Designing a nanobody against mycothiol acetyltransferase

How do you get a small protein to hold on to a surface that is both oily and charged? Our site, on a bacterial mycothiol acetyltransferase, mixes aromatic and aliphatic side chains with acids and bases. Covering the oily groups pays, but covering a charge without offering it a partner costs, and a nanobody has to manage both at once.

Here is the target: MDIRIKPMESDAEIRGKAYVHWKAWQETYPGLVDQAYLEELTLEKCTDIAFRWPDHILVAKDGEKVVGFVGYGPSWDETLPETGEIYAIYILEAYYGRRVGYALMSAAAQRLSRYEKIAVWVLEGNRRAIGFYRRYGFLPDGTRKQITLGTVNTEIRMILSEKPQSDFDDVREEN

Here is our starting nanobody: DVQLQASGGGSVQAGGSLRLSCVASQNVSDFYRMGWYRQVPGSQRERVALISYGIPSYAGSVEGRFTISRDNAKNSIYLQMNNLKPEDSAVYYCRAADSDDYWGQGTQVTVSS

The predicted pose of the binder on its target:
């Protein structure tokens, strides 16, 4: 299986991202987010979101199939100078454990290379996502906020201060 | 180029309400992030409310009192501020982003005790 990471560009990629957005929420958030809110987030709404806001999205593709995406950009948290942010990262459940999340995160981190740090906000009950962020190198910094997803939920902030780096940057010399 | 014009500030007694408006020169549905910030002279700007990909969130100090919304038909972003406190006194700024990042001019909110 050959997973490619690229900017979201074509209509097919935008529709694929919309599907992942919708499906990943249905797979991830039962029991964490208000059920009525989840039911109102339809594939049609996710498609509208994806076409309306296509910028700053990278997709993970298995052949022509979009299986994951990441949204990224500058942090809007005024207490975090020189900080980028991962706005969203989602992968179809069938693709867990195949380093797709790692590949997406690494590509987004490269796009955020001008920033000293990267922040992410994650629902405090989302143990899988928190575990993924910790394994990648993010650590909670003690900051919390409330977010309304039908009902009030709590997010925690996690910070990556030391970005993973390839130890094999010299590969170009043998060419 | 995108312009944001904020308005609706003013003076109000503690416990009162104000609604801030931010009118954009392009369709507000084109922005993936929109928000409100406030600043007291000599301090850093503080984010008080954000809509990110359609999802609102709030600073803890205003949670339950402030509501951010958008009205695509009026091309506007709003901040409804209820149960205002003297510490909410500040210049309020709207912010929006598509490929670029835009700030509105500030509007003053003054809450007297």

Every structure and verdict here is a computed prediction; nothing is measured at the bench. We number residues sequentially along each chain, without an antibody numbering scheme. Every swap is in the binder, and each candidate is built on the best design so far, which we call the reference. The first reference is the starting nanobody, which has no reliable docking position.

Candidate 1. With D30N in CDR1 and Y53W and P56L in CDR2, the binder is predicted to underperform the reference. The swaps remove a charge, enlarge a ring and free up the backbone. Neither version docks convincingly, so we have no contacts to explain the drop, and we keep the starting sequence.

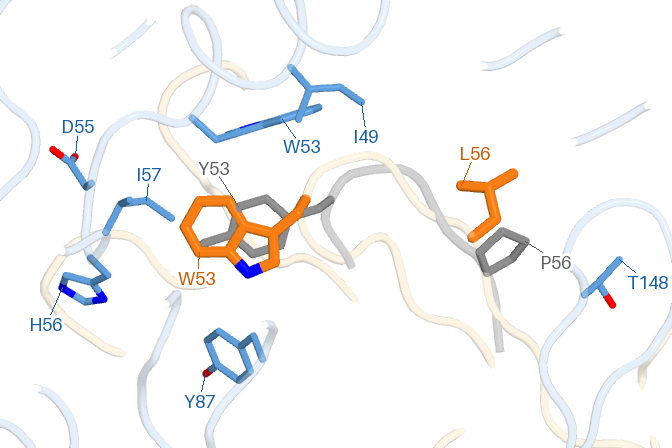
Y53W and P56L near target residues including I49, W53, Y87 and T148, with old side chains in gray, new ones in orange and the target's residues in blue. Dashes in these pictures mark polar contacts in a single prediction; the text goes by what most predictions agree on, which may be fewer bonds.

Candidate 2. In terms of binding the target, L50V in CDR2 is expected to make the binder superior to the reference. We now get a credible pose, with the valine resting against the target's W76, an indole in a loop. Leucine is hydrophobic too, so perhaps the difference is one of shape. This becomes our reference.

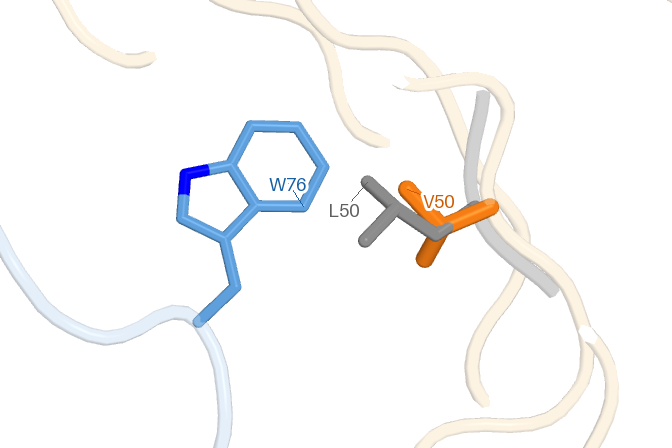
L50V beside the target's W76.

Candidate 3. For the R33K variant, changed in CDR1, predicted engagement of the target wanes. The arginine lies against the target's W76 and Y87 and forms a salt bridge with its E85; with lysine, the docking becomes uncertain. The charge is conserved, so what we miss is probably arginine's reach and its flat guanidinium group, which suits both rings and carboxylates. R33 stays.

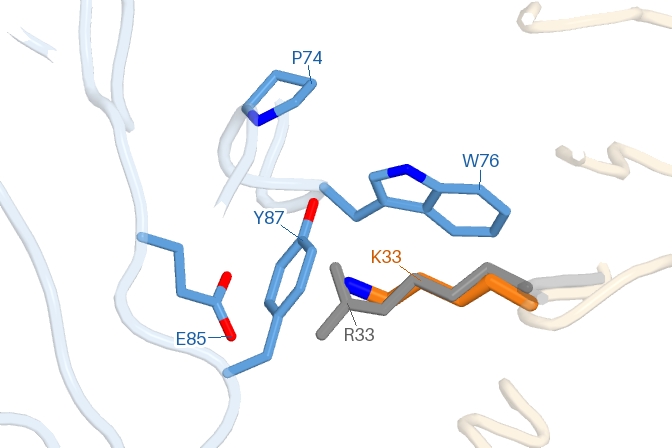
R33K with the target's P74, W76, E85 and Y87.

Candidate 4. We put A97L into CDR3, and the binder is now predicted to bind the target far less readily. The alanine's methyl sits against the target's W76, whereas the leucine version finds no dependable pose. A larger hydrophobic group helps only if it has room, and here it apparently has none. We keep alanine.

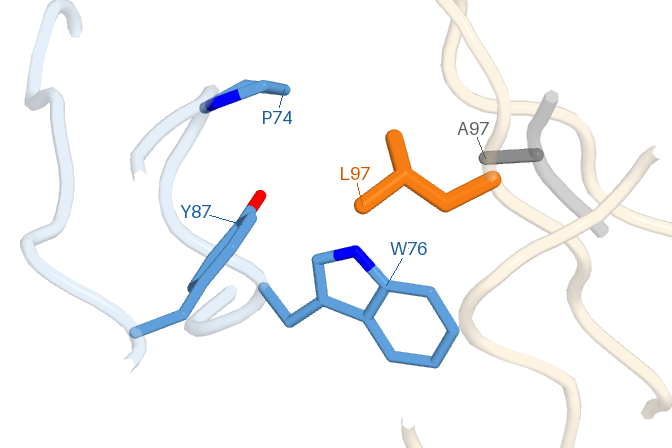
A97L with the target's P74, W76 and Y87.

Candidate 5. With R95K in CDR3, the modelled binder underperforms the reference by a wide margin. This arginine packs against the target's W76, hydrogen-bonds to that residue's backbone and pairs with the target's E78. Lysine yields no trustworthy complex, plausibly because a single amino group cannot cover all those jobs. The swap is dropped.

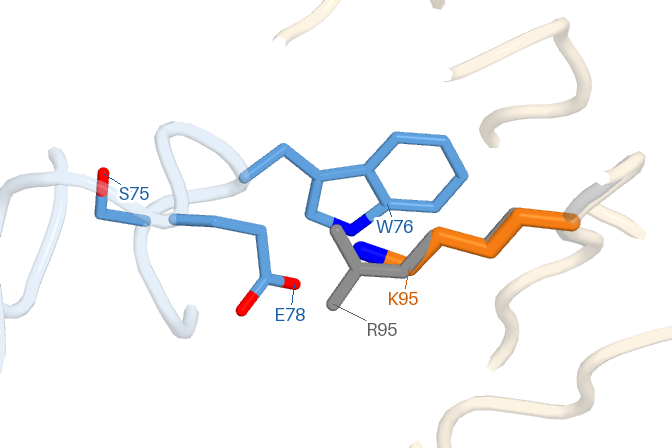
R95K superposed on the earlier pose, with the target's S75, W76 and E78.

Candidate 6. Y32W, in CDR1, makes the binder superior to the reference in predicted binding. The tryptophan meets the same partners as the tyrosine, the target's W53 and Y87, and its broader ring likely covers them better. The binder's D30 also gains a backbone hydrogen bond to the target's W53, although the binder's R33 comes close to a like charge, the target's K145. We carry W32 forward alongside V50.

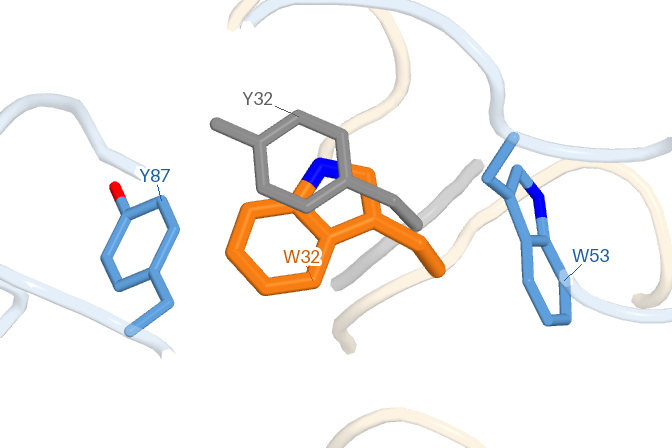
Y32W with the target's W53 and Y87.

Candidate 7. For the variant combining F31Y and G35L in CDR1 with A59P in CDR2, computed engagement wanes sharply. The original residues only graze the target, at W53, W76 and Q146 respectively, yet the candidate has no secure pose. Added bulk or a stiffened backbone could be responsible, and we cannot separate them here. None is kept.

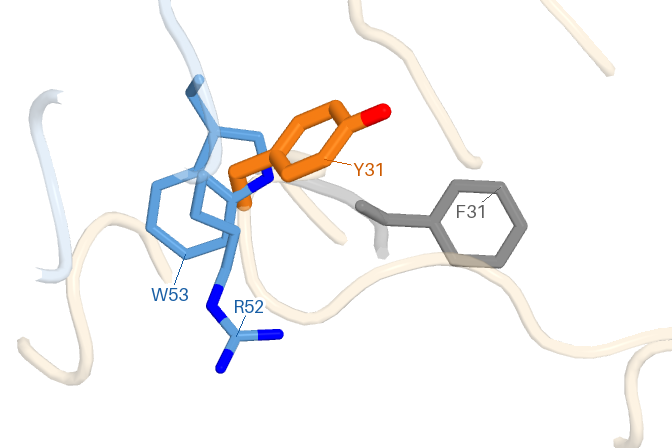
F31Y superposed on the earlier pose, with the target's R52 and W53.

Candidate 8. Now D101Y goes into CDR3, and the binder is expected to bind much less readily. The aspartate just brushes the target's W76. You might imagine a tyrosine stacking there, but the model no longer places the binder with confidence. So faint a contact does not explain so large a loss. D101 stays.

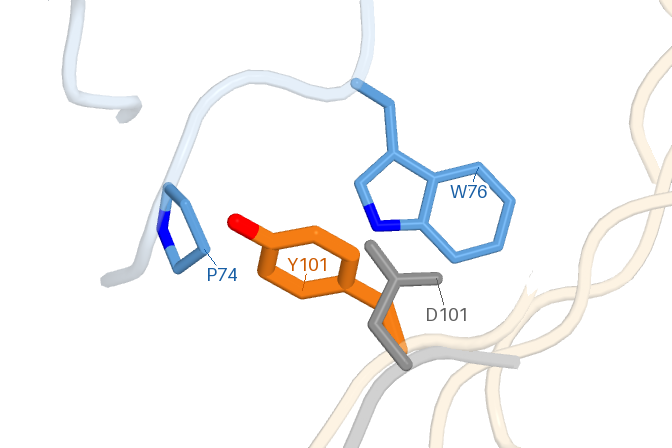
D101Y with the target's P74 and W76.

Candidate 9. With D98R in CDR3, the binder roughly matches the reference in the prediction. Neither side chain makes lasting contact with the target, which probably explains why even a charge reversal goes unnoticed. The reference stands.

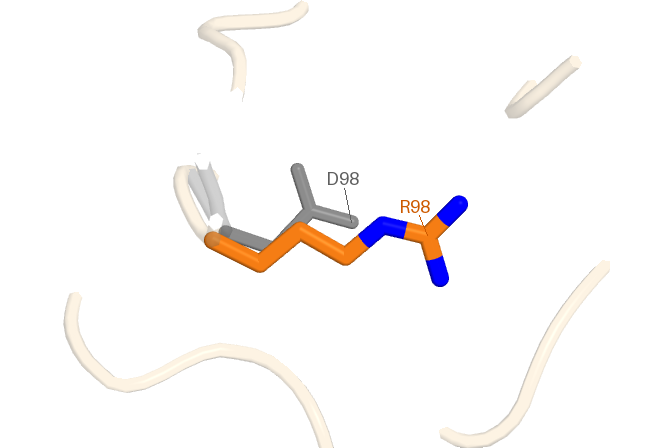
D98R, with no target residue near enough to be drawn.

Candidate 10. As for predicted binding, P56Y in CDR2 makes the binder far inferior to the reference. The proline nestles against T148, on a strand of the target, and their backbones share a hydrogen bond. With tyrosine, no convincing complex emerges. Proline's ring may hold the loop in the shape that this pairing needs, so we retain it.

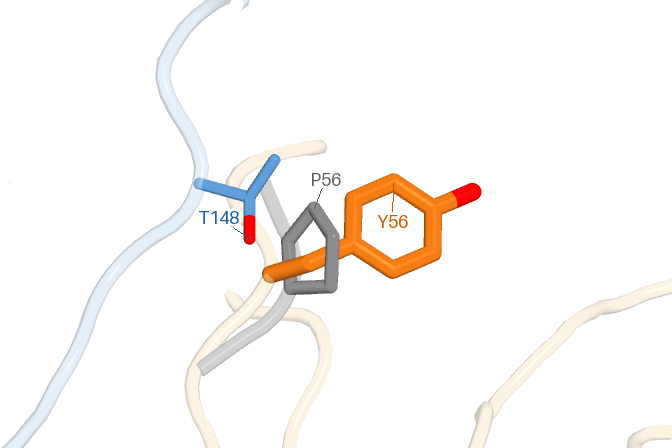
P56Y superposed on the earlier pose, with the target's T148.

Candidate 11. In the G35V variant, altered in CDR1, modelled engagement falls away steeply. The glycine lies at the edge of contact with the target's W76, and valine leaves the pose unresolved. Having no side chain may be the point, since it leaves space for the indole. That would also fit the leucine in candidate 7. Glycine stays.

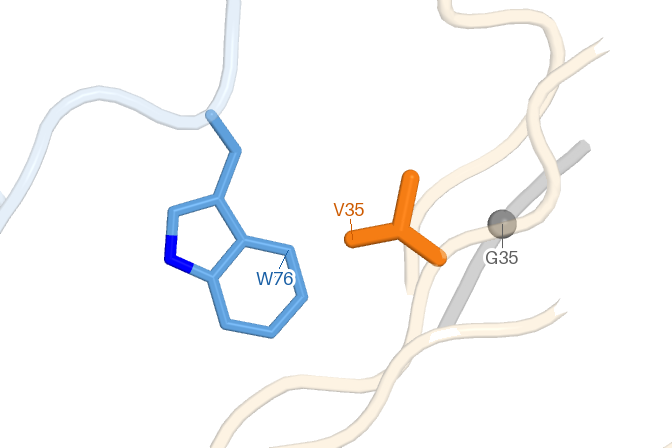
G35V beside the target's W76.

Candidate 12. We introduce S29N in CDR1 with Y53F and P56G in CDR2, and the binder is predicted to bind far less readily. In the reference, S29 skims the target's R52 and W53, the binder's Y53 packs against the target's I49 and W53, and P56 pairs with the target's T148. The candidate cannot be placed reliably. Losing proline is a reasonable suspect, but the other swaps may contribute, and we discard all three.

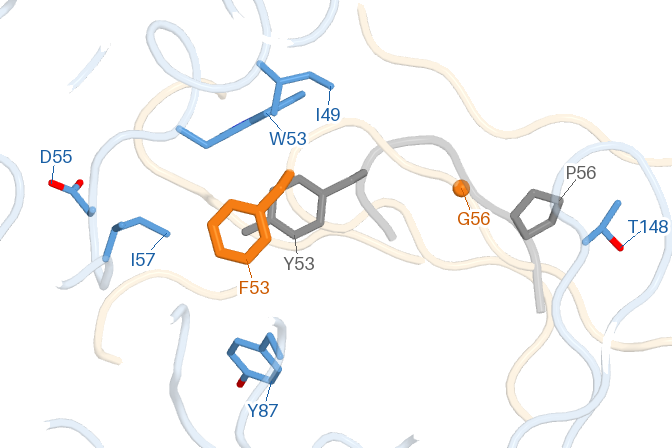
Y53F and P56G near target residues including I49, W53, Y87 and T148.

Candidate 13. With Y53V in CDR2, the binder is computed to underperform the reference. It docks in a shifted position: where tyrosine meets the target's I49 and W53, valine meets its I57, G71 and Y87. The binder's D30 and W32 also leave the target's W53 for H56, and W32 picks up the target's G73. R33 moves clear of the target's K145, yet the trade is a net loss. The tyrosine seems to help fix the binder's position, and we keep it.

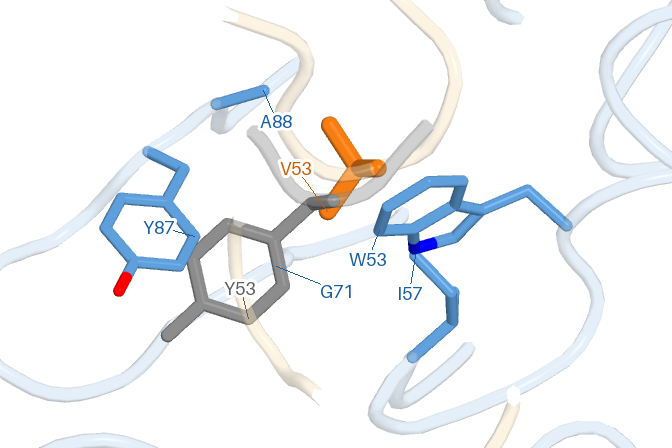
Y53V with the target's W53, I57, G71, Y87 and A88, the earlier binder superposed on the new pose.

Candidate 14. F31Y, now alone in CDR1, is predicted to make the binder far inferior to the reference. The phenylalanine has only a glancing contact with the target's W53, but adding a hydroxyl costs us the pose. The contacts offer no explanation; perhaps this ring supports the loop from within. This swap alone could account for candidate 7, though that does not clear its companions. F31 stays.

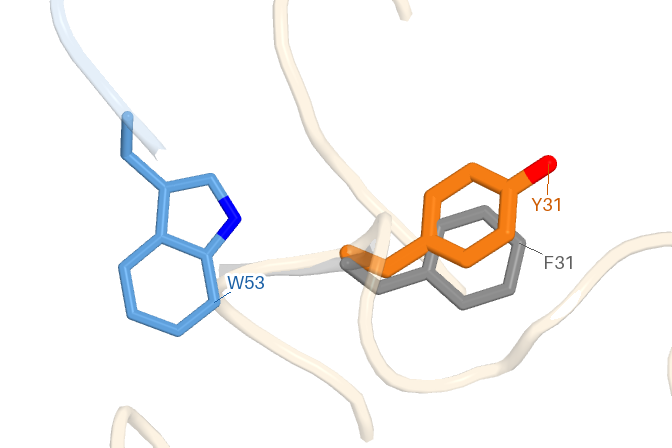
F31Y superposed on the earlier pose, with the target's W53.

Candidate 15. For the variant with R33K in CDR1 and S57A and Y58T in CDR2, predicted engagement wanes severely. Lysine still touches the target's W76 and avoids its K145, but loses Y87 and the E85 salt bridge. Alanine keeps serine's contact with the target's I147 but not with K145. Threonine lacks the backbone hydrogen bond that Y58 makes to the target's Q146, and the binder's R47 loses its salt bridge to the target's D77. The losses are spread too widely to blame one swap, and none is adopted.

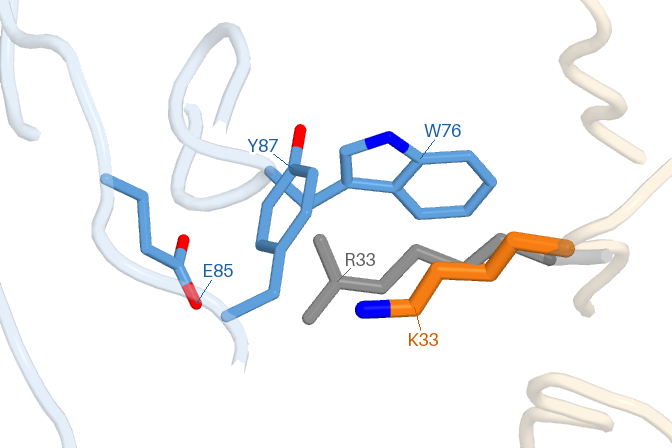
R33K with the target's W76, E85 and Y87.

Candidate 16. We bring in V50M and G54E in CDR2 with A96V in CDR3, and the binder is now predicted to bind much more readily. Methionine takes over valine's contact with the target's W76, perhaps helped by its flexible, unbranched chain. Glycine at 54 has no stable partner, whereas glutamate forms a salt bridge with the target's R52 and lies against its W53, albeit near the acidic D48. Position 96 scarcely reaches the target's W76 either way. Elsewhere, the binder's R47 gains a hydrogen bond to the W76 backbone, and its R33 moves away from the target's K145, while its R70 approaches the target's R52, a like charge. The new salt bridge is an attractive explanation, but no swap is tested alone. All three enter the reference.

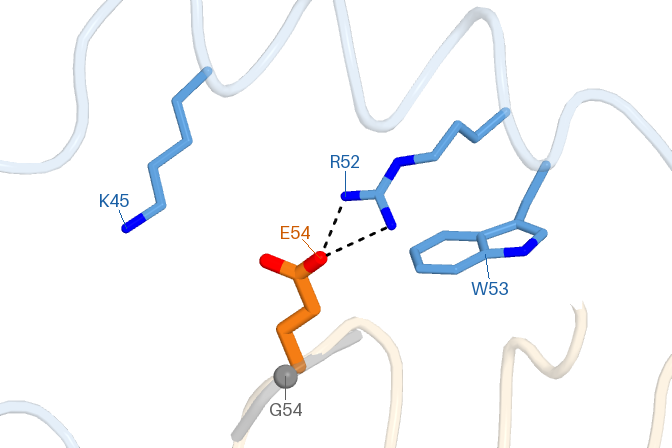
G54E with the target's K45, R52 and W53.

Candidate 17. With S57V in CDR2, the binder is expected to fall far short of the reference. The serine fits against the target's K145 and I147, between binder residues that pair with the target's backbone. Valine gives no dependable docking, possibly because its extra bulk or missing hydroxyl upsets that close fit. We keep serine.

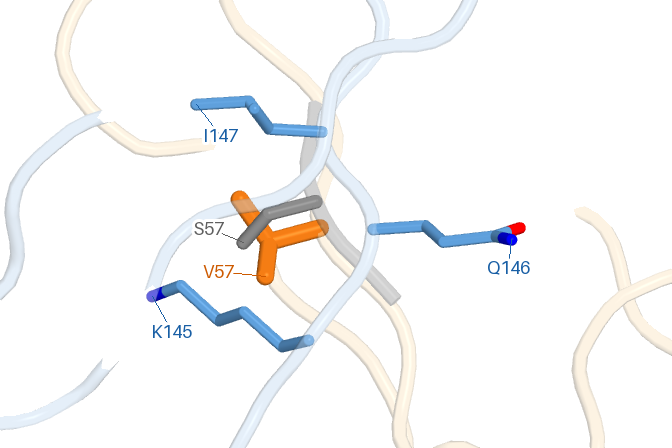
S57V with the target's K145, Q146 and I147.

Candidate 18. In terms of modelled binding, G35N in CDR1, Y58R in CDR2 and R95V in CDR3 together make the binder far inferior to the reference. In the reference, G35 borders the target's W76, Y58 shares a backbone hydrogen bond with its Q146, and R95 joins W76 packing to an E78 salt bridge. No credible pose survives. Earlier swaps show that positions 35 and 95 are each sensitive, so we learn little about Y58R itself. The reference is unchanged.

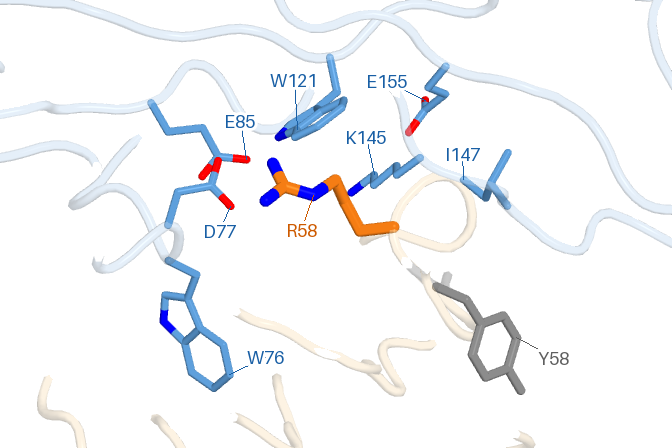
Y58R superposed on the earlier pose, near target residues including W76, D77, K145 and I147.

Our best design is therefore candidate 16, which differs from the start by Y32W, L50M, G54E and A96V. It is predicted to bind far better than the starting nanobody, through a confidently modelled interface.

Here is its sequence: DVQLQASGGGSVQAGGSLRLSCVASQNVSDFWRMGWYRQVPGSQRERVAMISYEIPSYAGSVEGRFTISRDNAKNSIYLQMNNLKPEDSAVYYCRVADSDDYWGQGTQVTVSS

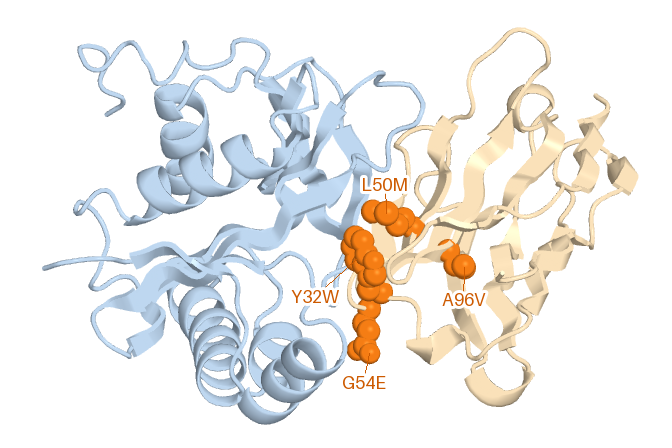
The final complex, with the target in pale blue, the binder in pale orange and the side chains that differ from the start as orange spheres.

So what does this target want? The predictions favor a binder that surrounds the target's W76, using M50, a small A97 and framework Y37, with glycine at 35 apparently leaving room. They favor arginines that touch this indole while pairing with nearby acids: binder R33 with target E85, R47 with D77, and R95 with E78.

At the target's W53, they favor aromatic partners, with the binder's W32 also reaching Y87 and its Y53 also reaching I49. An acid at binder position 54 appears to suit the target's R52, though we see it only alongside other swaps. Along the target's strand from K145 to T148, they favor backbone pairing through the binder's P56 and Y58, with a small S57 between them and I55 against the target's W25, I147 and L149.

The predictions argue against lysine in place of arginine at 33 or 95, added bulk at 35, 57 or 97, and replacing P56 or shrinking Y53. They also discourage tyrosine at 31 or 101, even though the residues there hardly meet the target.